Substitutions in a minibinder designed against a Corynebacterium DUF4406 domain-containing protein

Target sequence: MTQIAMYLAGPMTGIPEYNYPTFHAAANKFRAAGYTVLSPAEDEYESQLTAPLPENAEHKYDHYLRLGIEKLLKADAVHMLQGWQSSAGATLEHDIAQKLRLAITYEEPPAS

Starting binder sequence: QEDFTLTRRELRALYVLAHERFVKTGDPKPARAFNEALRRAEDAESDEDEIDVSELVSDDPEFRRAFLRFLAAYRRRRRRRR

Modelled complex:
């Protein structure tokens, strides 16, 4: 496939609705511009993100991180959503993207 | 430089410029143009086949200047690779 696949990375845990509305808005914006978007908030794995927690919180965190890394490895580019610097998962994905030499872009904060 | 031809590899690399401009400005037109060119390039048999993108860059002199700068830098990096 010649189209650019773009992974969305950003904070999810500790935010209402796992920050899904932010991910969906970004995905819609980039798809309207012709990108293929890979989002941890979408596809059949989305139901796994809302599944009951495993026996401890560390297992659920590891599960989500693994799913995100799997999508990241399929991407040509990564777009970092606002607040990613405070997220251990997103920060790790950012480091991986740098080492894989993927194109990385960042959501601009609103003008003030 | 009235004719703008790119290899498929070059076109894919240049999406970053169109993408960054879209993220920064909110204007989807450069990104749409590049993604349309990539769609047309799907039929290219090799990453080295040339694709004419003159129509896609002709409407915006500022974007065209940024595009030419990016392409020149990209080609310089590729020549340094052994």
């Amino acid at each position: 496939m010649t189209q650019i696949a773009m992974y969305l990375a950003g904070p999810m845990t500790g935010i209402p609705e796992y920050n899904y509305p932010t991910f969906h808005a970004a995905a819609n914006k980039f798809r309207a511009a012709g990108y293929t978007v890979l989002s941890p908030a979408e596809d059949e794995y989305e139901s796994q993100l809302t599944a009951p927690l495993p026996e401890n919180a560390e297992h659920k965190y590891d599960h989500y991180l693994r799913l995100g890394i799997e999508k990241l490895l399929k991407a040509d580019a990564v777009h970092m959503l606002q607040g990613w610097q405070s997220s251990a998962g997103a920060t790790l994905e950012h480091d991986i993207a740098q080492k894989l030499r993927l194109a990385i872009t960042y959501e601009e904060p609103p003008a003030s | 430089q009235e004719d703008f031809t790119l290899t498929r590899r070059e076109l894919r690399a240049l999406y970053v410029l169109a993408h960054e401009r879209f993220v920064k400005t909110g204007d989807p037109k450069p990104a749409r143009a590049f993604n349309e060119a990539l769609r047309r390039a799907e039929d290219a048999e090799s990453d080295e086949d040339e694709i004419d993108v003159s129509e896609l860059v002709s409407d915006d002199p500022e974007f065209r200047r940024a595009f030419l700068r990016f392409l020149a830098a990209y080609r310089r990096r590729r020549r340094r690779r052994r």

The site spans the target's N-terminal residues Thr2 and Ile4, a helix and loop from Lys29 to Tyr35, and the neighbouring segments around Asp76 and Ala103. The binder meets it with its first two helices. All structures and changes in binding described here are predictions, not measurements. Each variant is compared with the parent, the best design up to that point.

Adding His19Met, Asn35Leu and Leu38Ile to the starting binder is predicted to make binding weaker. In the parent, His19 of helix 1 hydrogen-bonds to target Tyr35 and Thr105. On helix 2, Asn35 bonds to the backbone of target Ala33, and Leu38 rests on target Ile4. Methionine and leucine cannot replace those bonds, which may matter, but the variant cannot be placed reliably and no single cause can be identified.

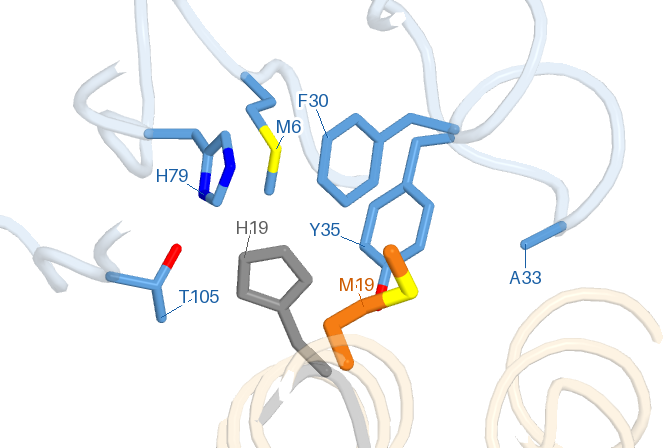
His19Met, overlaid on the parent's pose near target Phe30, Tyr35 and Thr105, with the old side chain gray, the new one orange and target residues blue. Dashes in these pictures mark polar contacts in a single prediction; only those that persist from model to model count as bonds in the text.

Once Arg12Thr and Leu38Met are introduced, the modelled interaction weakens. Arg12, on helix 1 of the parent, forms a salt bridge with target Asp76 and a hydrogen bond to the backbone of target Thr2. Threonine is short and uncharged, so losing these links is a plausible cause. However, the variant's pose is uncertain, and methionine may also fit less well against target Ile4.

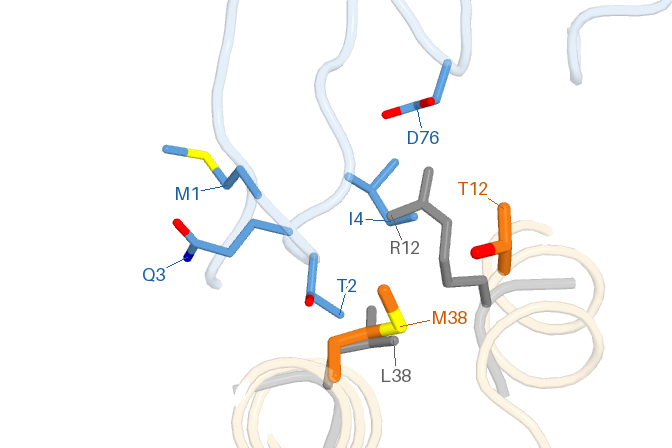
Arg12Thr and Leu38Met, overlaid on the parent's pose near target Thr2, Ile4 and Asp76.

If the binder takes on Val16Ala, Val23Leu and Glu42Arg, its engagement with the target is expected to be greatly enhanced. The binder shifts on the site. On helix 1, Val16 lay against target Ala103, whereas Ala16 only grazes Ile104 and Thr105. Leu23 keeps the valine's contact with target Phe30 and trades His79 for Glu107. On helix 2, Glu42 touched target Thr2, while Arg42 hydrogen-bonds to the backbone of target Leu73 and Ala75.

Arginine can donate hydrogen bonds to backbone carbonyls and should suit the surroundings of target Asp76 better than glutamate, though the gain belongs to the three substitutions together. In the new pose, binder Arg12 lies against target Arg101 and Ala103, and binder Tyr15 replaces His19 in bonding to target Tyr35. This variant becomes the parent.

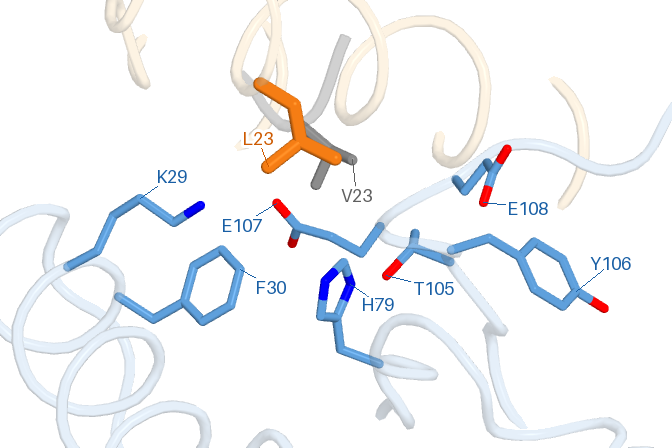
Val23Leu with target Phe30, His79 and Glu107.

Adding Lys29Ala and Asn35Asp, both on helix 2, should make predicted binding tighter. Binder position 29 has no lasting contact with the target as either residue. In the shifted parent, Asn35 bonds to the backbone of target Thr2 and touches Thr2 and Ile4; Asp35 keeps only the Ile4 contact. Binder Arg32 meanwhile gains packing and a backbone hydrogen bond at target Gly34. Helix 2 may sit better as a result, but the contacts do not show which substitution helps. Both are carried forward.

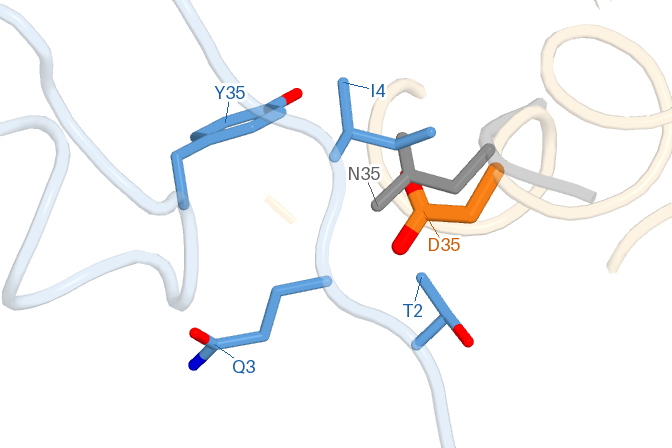
Asn35Asp with target Thr2, Ile4 and Tyr35.

Once Arg42Tyr is introduced, the computed interaction weakens. In the current parent, Arg42 forms a salt bridge with target Asp76, bonds to the backbone of Ala75 and lies against Leu102. Tyrosine retains the Leu102 contact, packs against Asp76 and bonds to the backbone of target Asp76, Arg101 and Ala103, but it carries no charge. The ion pair thus appears to be worth more here than the neutral contacts replacing it.

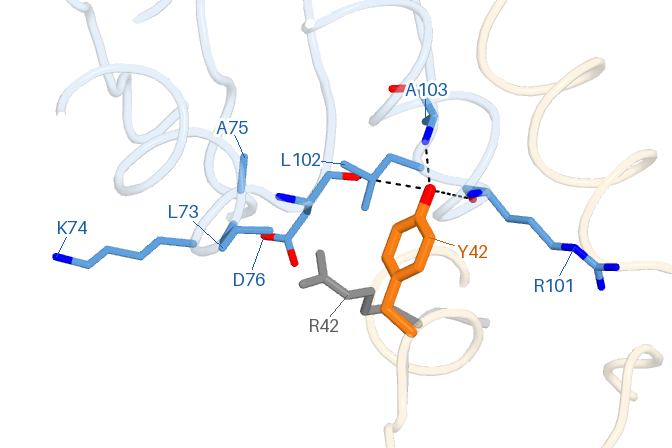
Arg42Tyr with target Ala75, Asp76, Leu102 and Ala103.

If the binder takes on Ala16Trp and Leu23Gln, its modelled engagement is severely impaired. The large Trp16 reaches target Tyr106 and Pro110, while Gln23 gives up the leucine's packing on target Phe30 and Glu107 for a hydrogen bond to Lys29. Binder Arg12 also loses its hold on target Arg101 and Leu102. The tryptophan may displace helix 1, and a polar amide is probably a poor cover for the phenylalanine ring, but these effects cannot be separated.

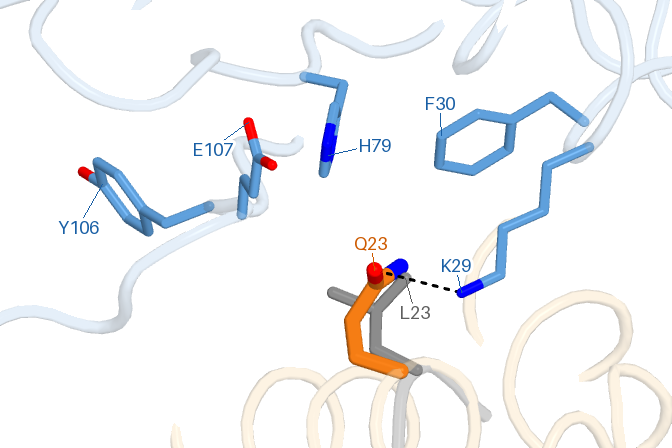
Leu23Gln with target Lys29, Phe30 and Glu107.

Adding Glu20Met, Ala31Tyr and Arg39Tyr is expected to make binding much weaker. In the parent, Glu20 of helix 1 touches target Pro109. On helix 2, Ala31 just reaches target Tyr35, and Arg39 lies on target Thr2. No dependable pose emerges for the variant. A tyrosine in place of the small alanine might crowd target Tyr35, although either of the other substitutions could be responsible.

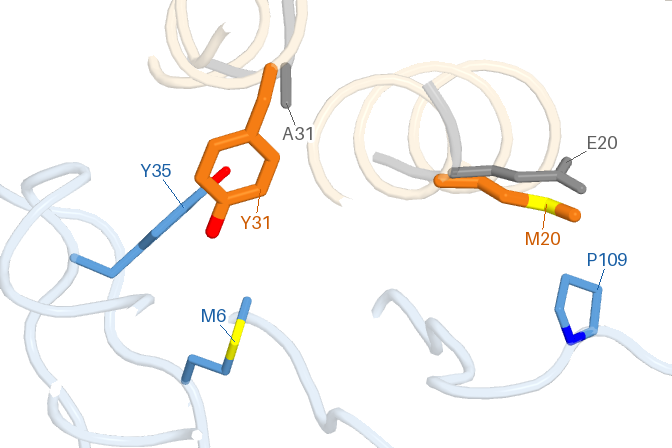
Glu20Met and Ala31Tyr, overlaid on the parent's pose near target Met6, Tyr35 and Pro109.

Once Leu38Tyr is introduced, the predicted interaction strengthens. The parent's leucine only brushes target Ile4 and Ala103. The longer tyrosine packs against target Asp76 and Ala103 and hydrogen-bonds to the backbone of both. Its ring seems to fill underused space, with the hydroxyl satisfying main-chain polar groups that leucine cannot. Helix 1 adjusts as well: His19 takes back from Tyr15 the bond to target Tyr35 and leaves target Phe30, and Leu23 gains contact with target His79. This variant becomes the parent.

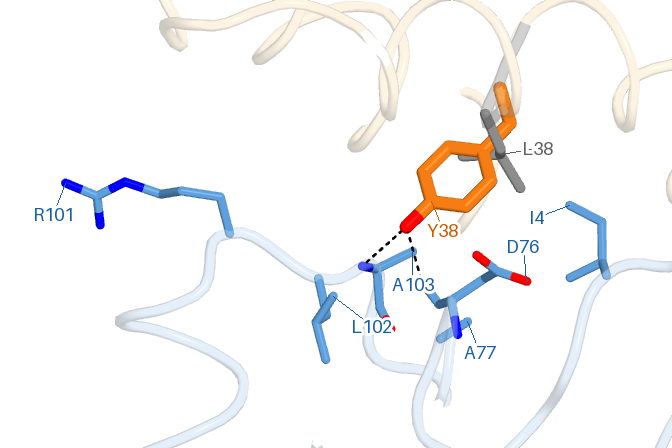
Leu38Tyr with target Ile4, Asp76 and Ala103.

If the binder takes on Arg9Asp and Ala31Leu, its engagement is predicted to be strongly impaired. Arg9, on helix 1, has no persistent target contact, whereas Asp9 forms a salt bridge with target Arg101. Leu31 presses on target Tyr35, which alanine scarcely reached. Both look like gains, but binder His19 loses its bond and packing with Tyr35, turning to target Phe30 and Thr105, and binder Leu23 leaves Phe30. The new contacts may not compensate for those they displace.

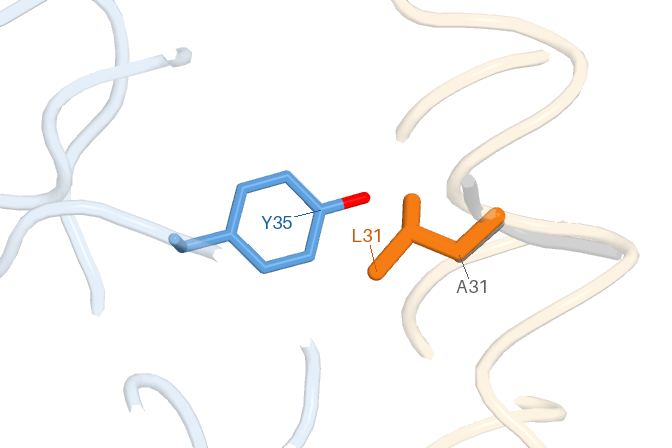
Ala31Leu, from the variant also carrying Arg9Asp, with target Tyr35.

Adding Tyr15Phe should leave computed binding about the same. Either ring packs on target Ala103, and the tyrosine hydroxyl has no steady target partner in this parent, so it appears dispensable. A hydrogen bond from binder Asp35 to target Tyr35 disappears without evident cost. The parent, with Tyr15, is retained.

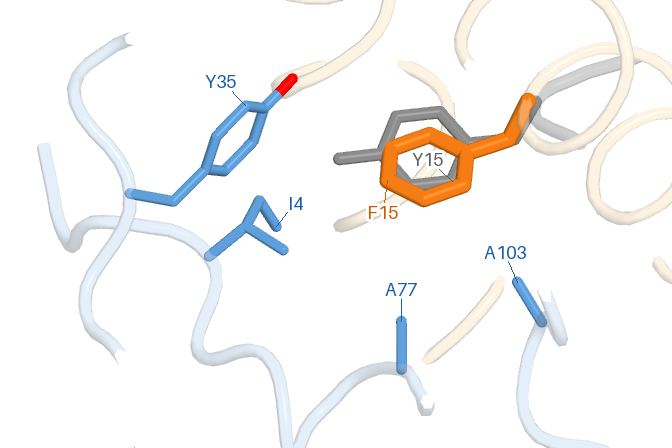
Tyr15Phe with target Ile4, Tyr35, Ala77 and Ala103.

Once Asp3Ile, Tyr15Phe and Val53Ala are introduced, the modelled interaction weakens sharply. Phe15 still rests on target Ala103, and binder positions 3 and 53 lie in loops with no regular target contact before or after. Since Tyr15Phe alone is roughly neutral, the loop substitutions are implicated, perhaps through the binder's own fold. The interface contacts do not explain the loss.

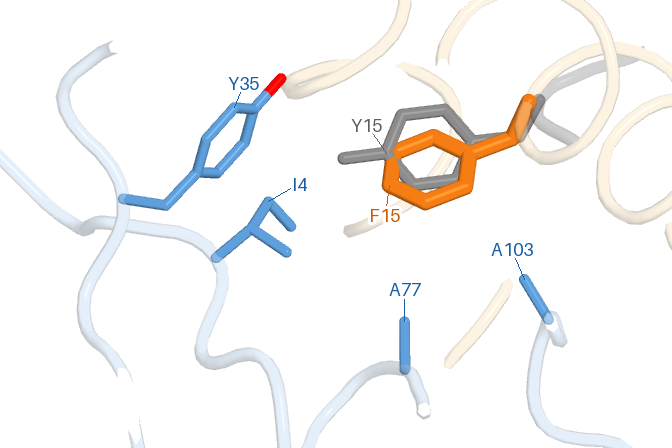
Tyr15Phe, from the variant also carrying Asp3Ile and Val53Ala, with target Tyr35 and Ala103.

If the binder takes on Ala31Leu alone, its predicted engagement is impaired. Leu31 again packs on target Tyr35, and again binder His19 loses Tyr35 and binder Leu23 loses target Phe30. The leucine is therefore sufficient for this rearrangement, which suggests that bulk at position 31 competes with His19 for the tyrosine. The larger loss with Arg9Asp present implies that the aspartate adds a cost despite its salt bridge.

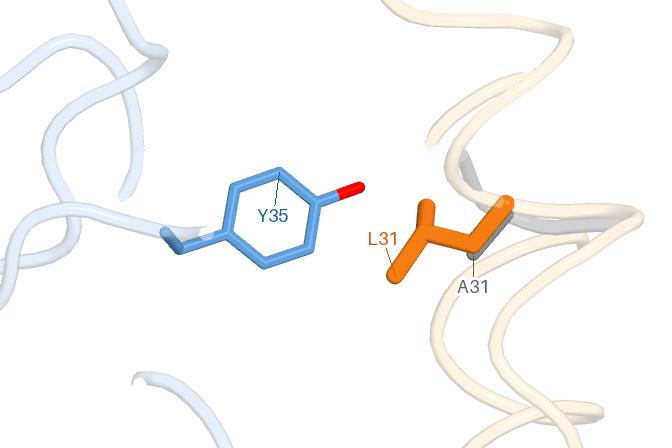
Ala31Leu alone, with target Tyr35.

Adding Arg9Asp and Glu20Gln is expected to make binding weaker. Here Asp9 hardly reaches target Arg101. Glu20 has no stable target contact in the current parent, while Gln20 packs on target Thr105 and bonds to the backbone of Tyr106. Binder Arg39 gains links to target Gln3 and Asp76, but binder Asp47 loses its packing on target Arg101, and the bond from binder Asp35 to target Tyr35 is lost. The cause is unclear, though removing charges from helix 1 could disturb the binder itself.

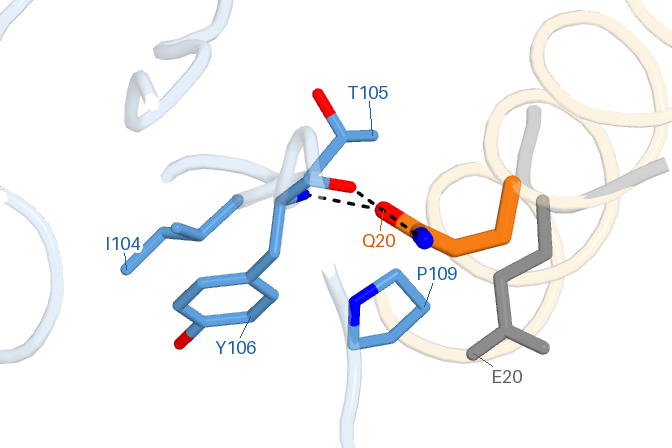
Glu20Gln, from the variant also carrying Arg9Asp, with target Thr105 and Tyr106.

Once Pro28Glu is introduced, the computed interaction weakens. Both residues touch target Ala33 from the start of helix 2, and binder Phe22 gains contact with target Lys29, so the contacts offer little explanation. Proline may help define the start of the helix, and its nonpolar ring may suit the alanine better than a charged side chain does.

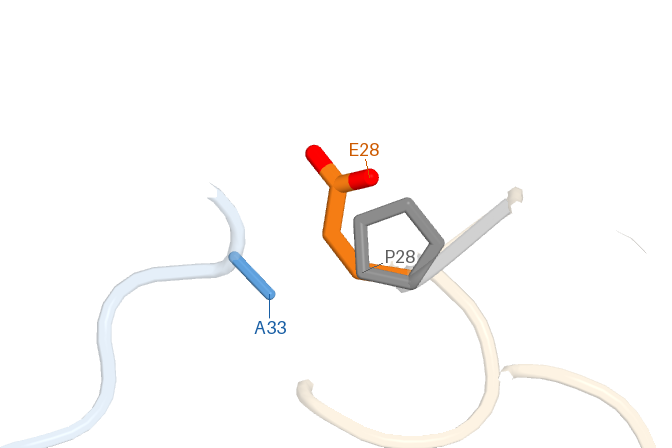
Pro28Glu with target Ala33.

If the binder takes on Glu20Gln and Ala66Glu, its engagement is predicted to be greatly impaired. Gln20 again meets target Thr105 and the Tyr106 backbone, binder Arg39 again reaches target Gln3 and Asp76, and binder Asp35 again loses its bond to target Tyr35. Position 66, on helix 4, has no steady contact with the target, so any harm from glutamate there is presumably indirect. Both variants containing Gln20 fare worse despite its added contacts, but neither isolates it.

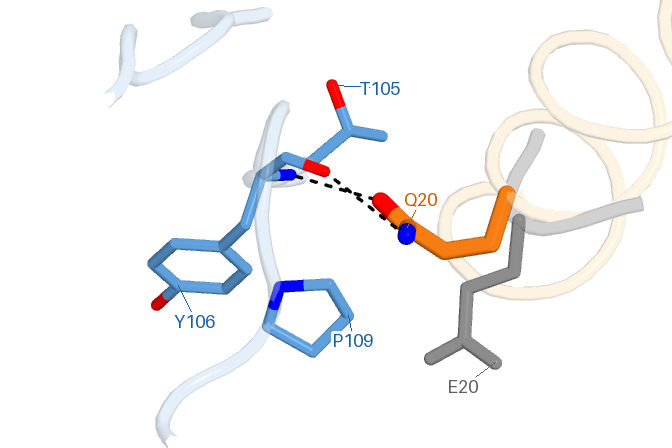
Glu20Gln, from the variant also carrying Ala66Glu, with target Thr105, Tyr106 and Pro109.

Adding Arg12Trp and Arg42Ala should make modelled binding far weaker. In the parent, Arg12 lies along target Arg101, Leu102 and Ala103 and bonds to the Arg101 backbone, while Arg42 pairs with target Asp76. Alanine cannot form that salt bridge, and a rigid tryptophan is unlikely to follow the arginine's path. The variant has no trustworthy pose, consistent with the loss of anchoring at this end of the site, though the share of each substitution is unknown.

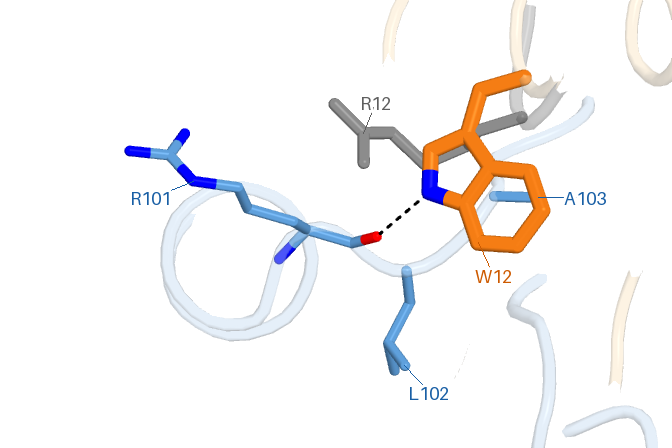
Arg12Trp, overlaid on the parent's pose near target Arg101, Leu102 and Ala103.

The best design overall carries Val16Ala, Val23Leu, Lys29Ala, Asn35Asp, Leu38Tyr and Glu42Arg. It is predicted to bind far better than the starting binder, and its interface is modelled with confidence.

Final binder sequence: QEDFTLTRRELRALYALAHERFLKTGDPAPARAFDEAYRRARDAESDEDEIDVSELVSDDPEFRRAFLRFLAAYRRRRRRRR

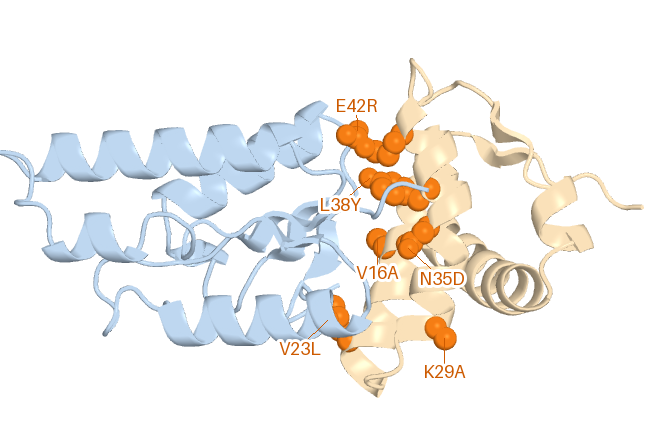
The final complex, with the target pale blue, the binder pale orange and side chains that differ from the start as orange spheres.

Against this target, the predictions favor an arginine at binder position 42 to pair with target Asp76, and a tyrosine at 38 to pack against and hydrogen-bond to the backbone of target Asp76 and Ala103. These are the best-supported choices, since each is tested alone. Binder Arg12 and Asp47 complete this end of the site at target Arg101, although their individual importance is less certain. Position 15 accepts either tyrosine or phenylalanine against target Ala103.

At the other end, the favored design covers target Phe30 with the nonpolar Phe22 and Leu23, hydrogen-bonds to target Tyr35 through His19, and holds target Ala33 and Gly34 with Pro28 and Arg32, while binder Asp35 lies against target Ile4. The predictions favor keeping position 31 small and, more tentatively, position 16. They disfavor removing the charge at 42, exchanging Pro28 for glutamate, and adding contacts that displace established ones. Substitutions away from the interface, as at binder positions 3, 53 and 66, should not be assumed harmless.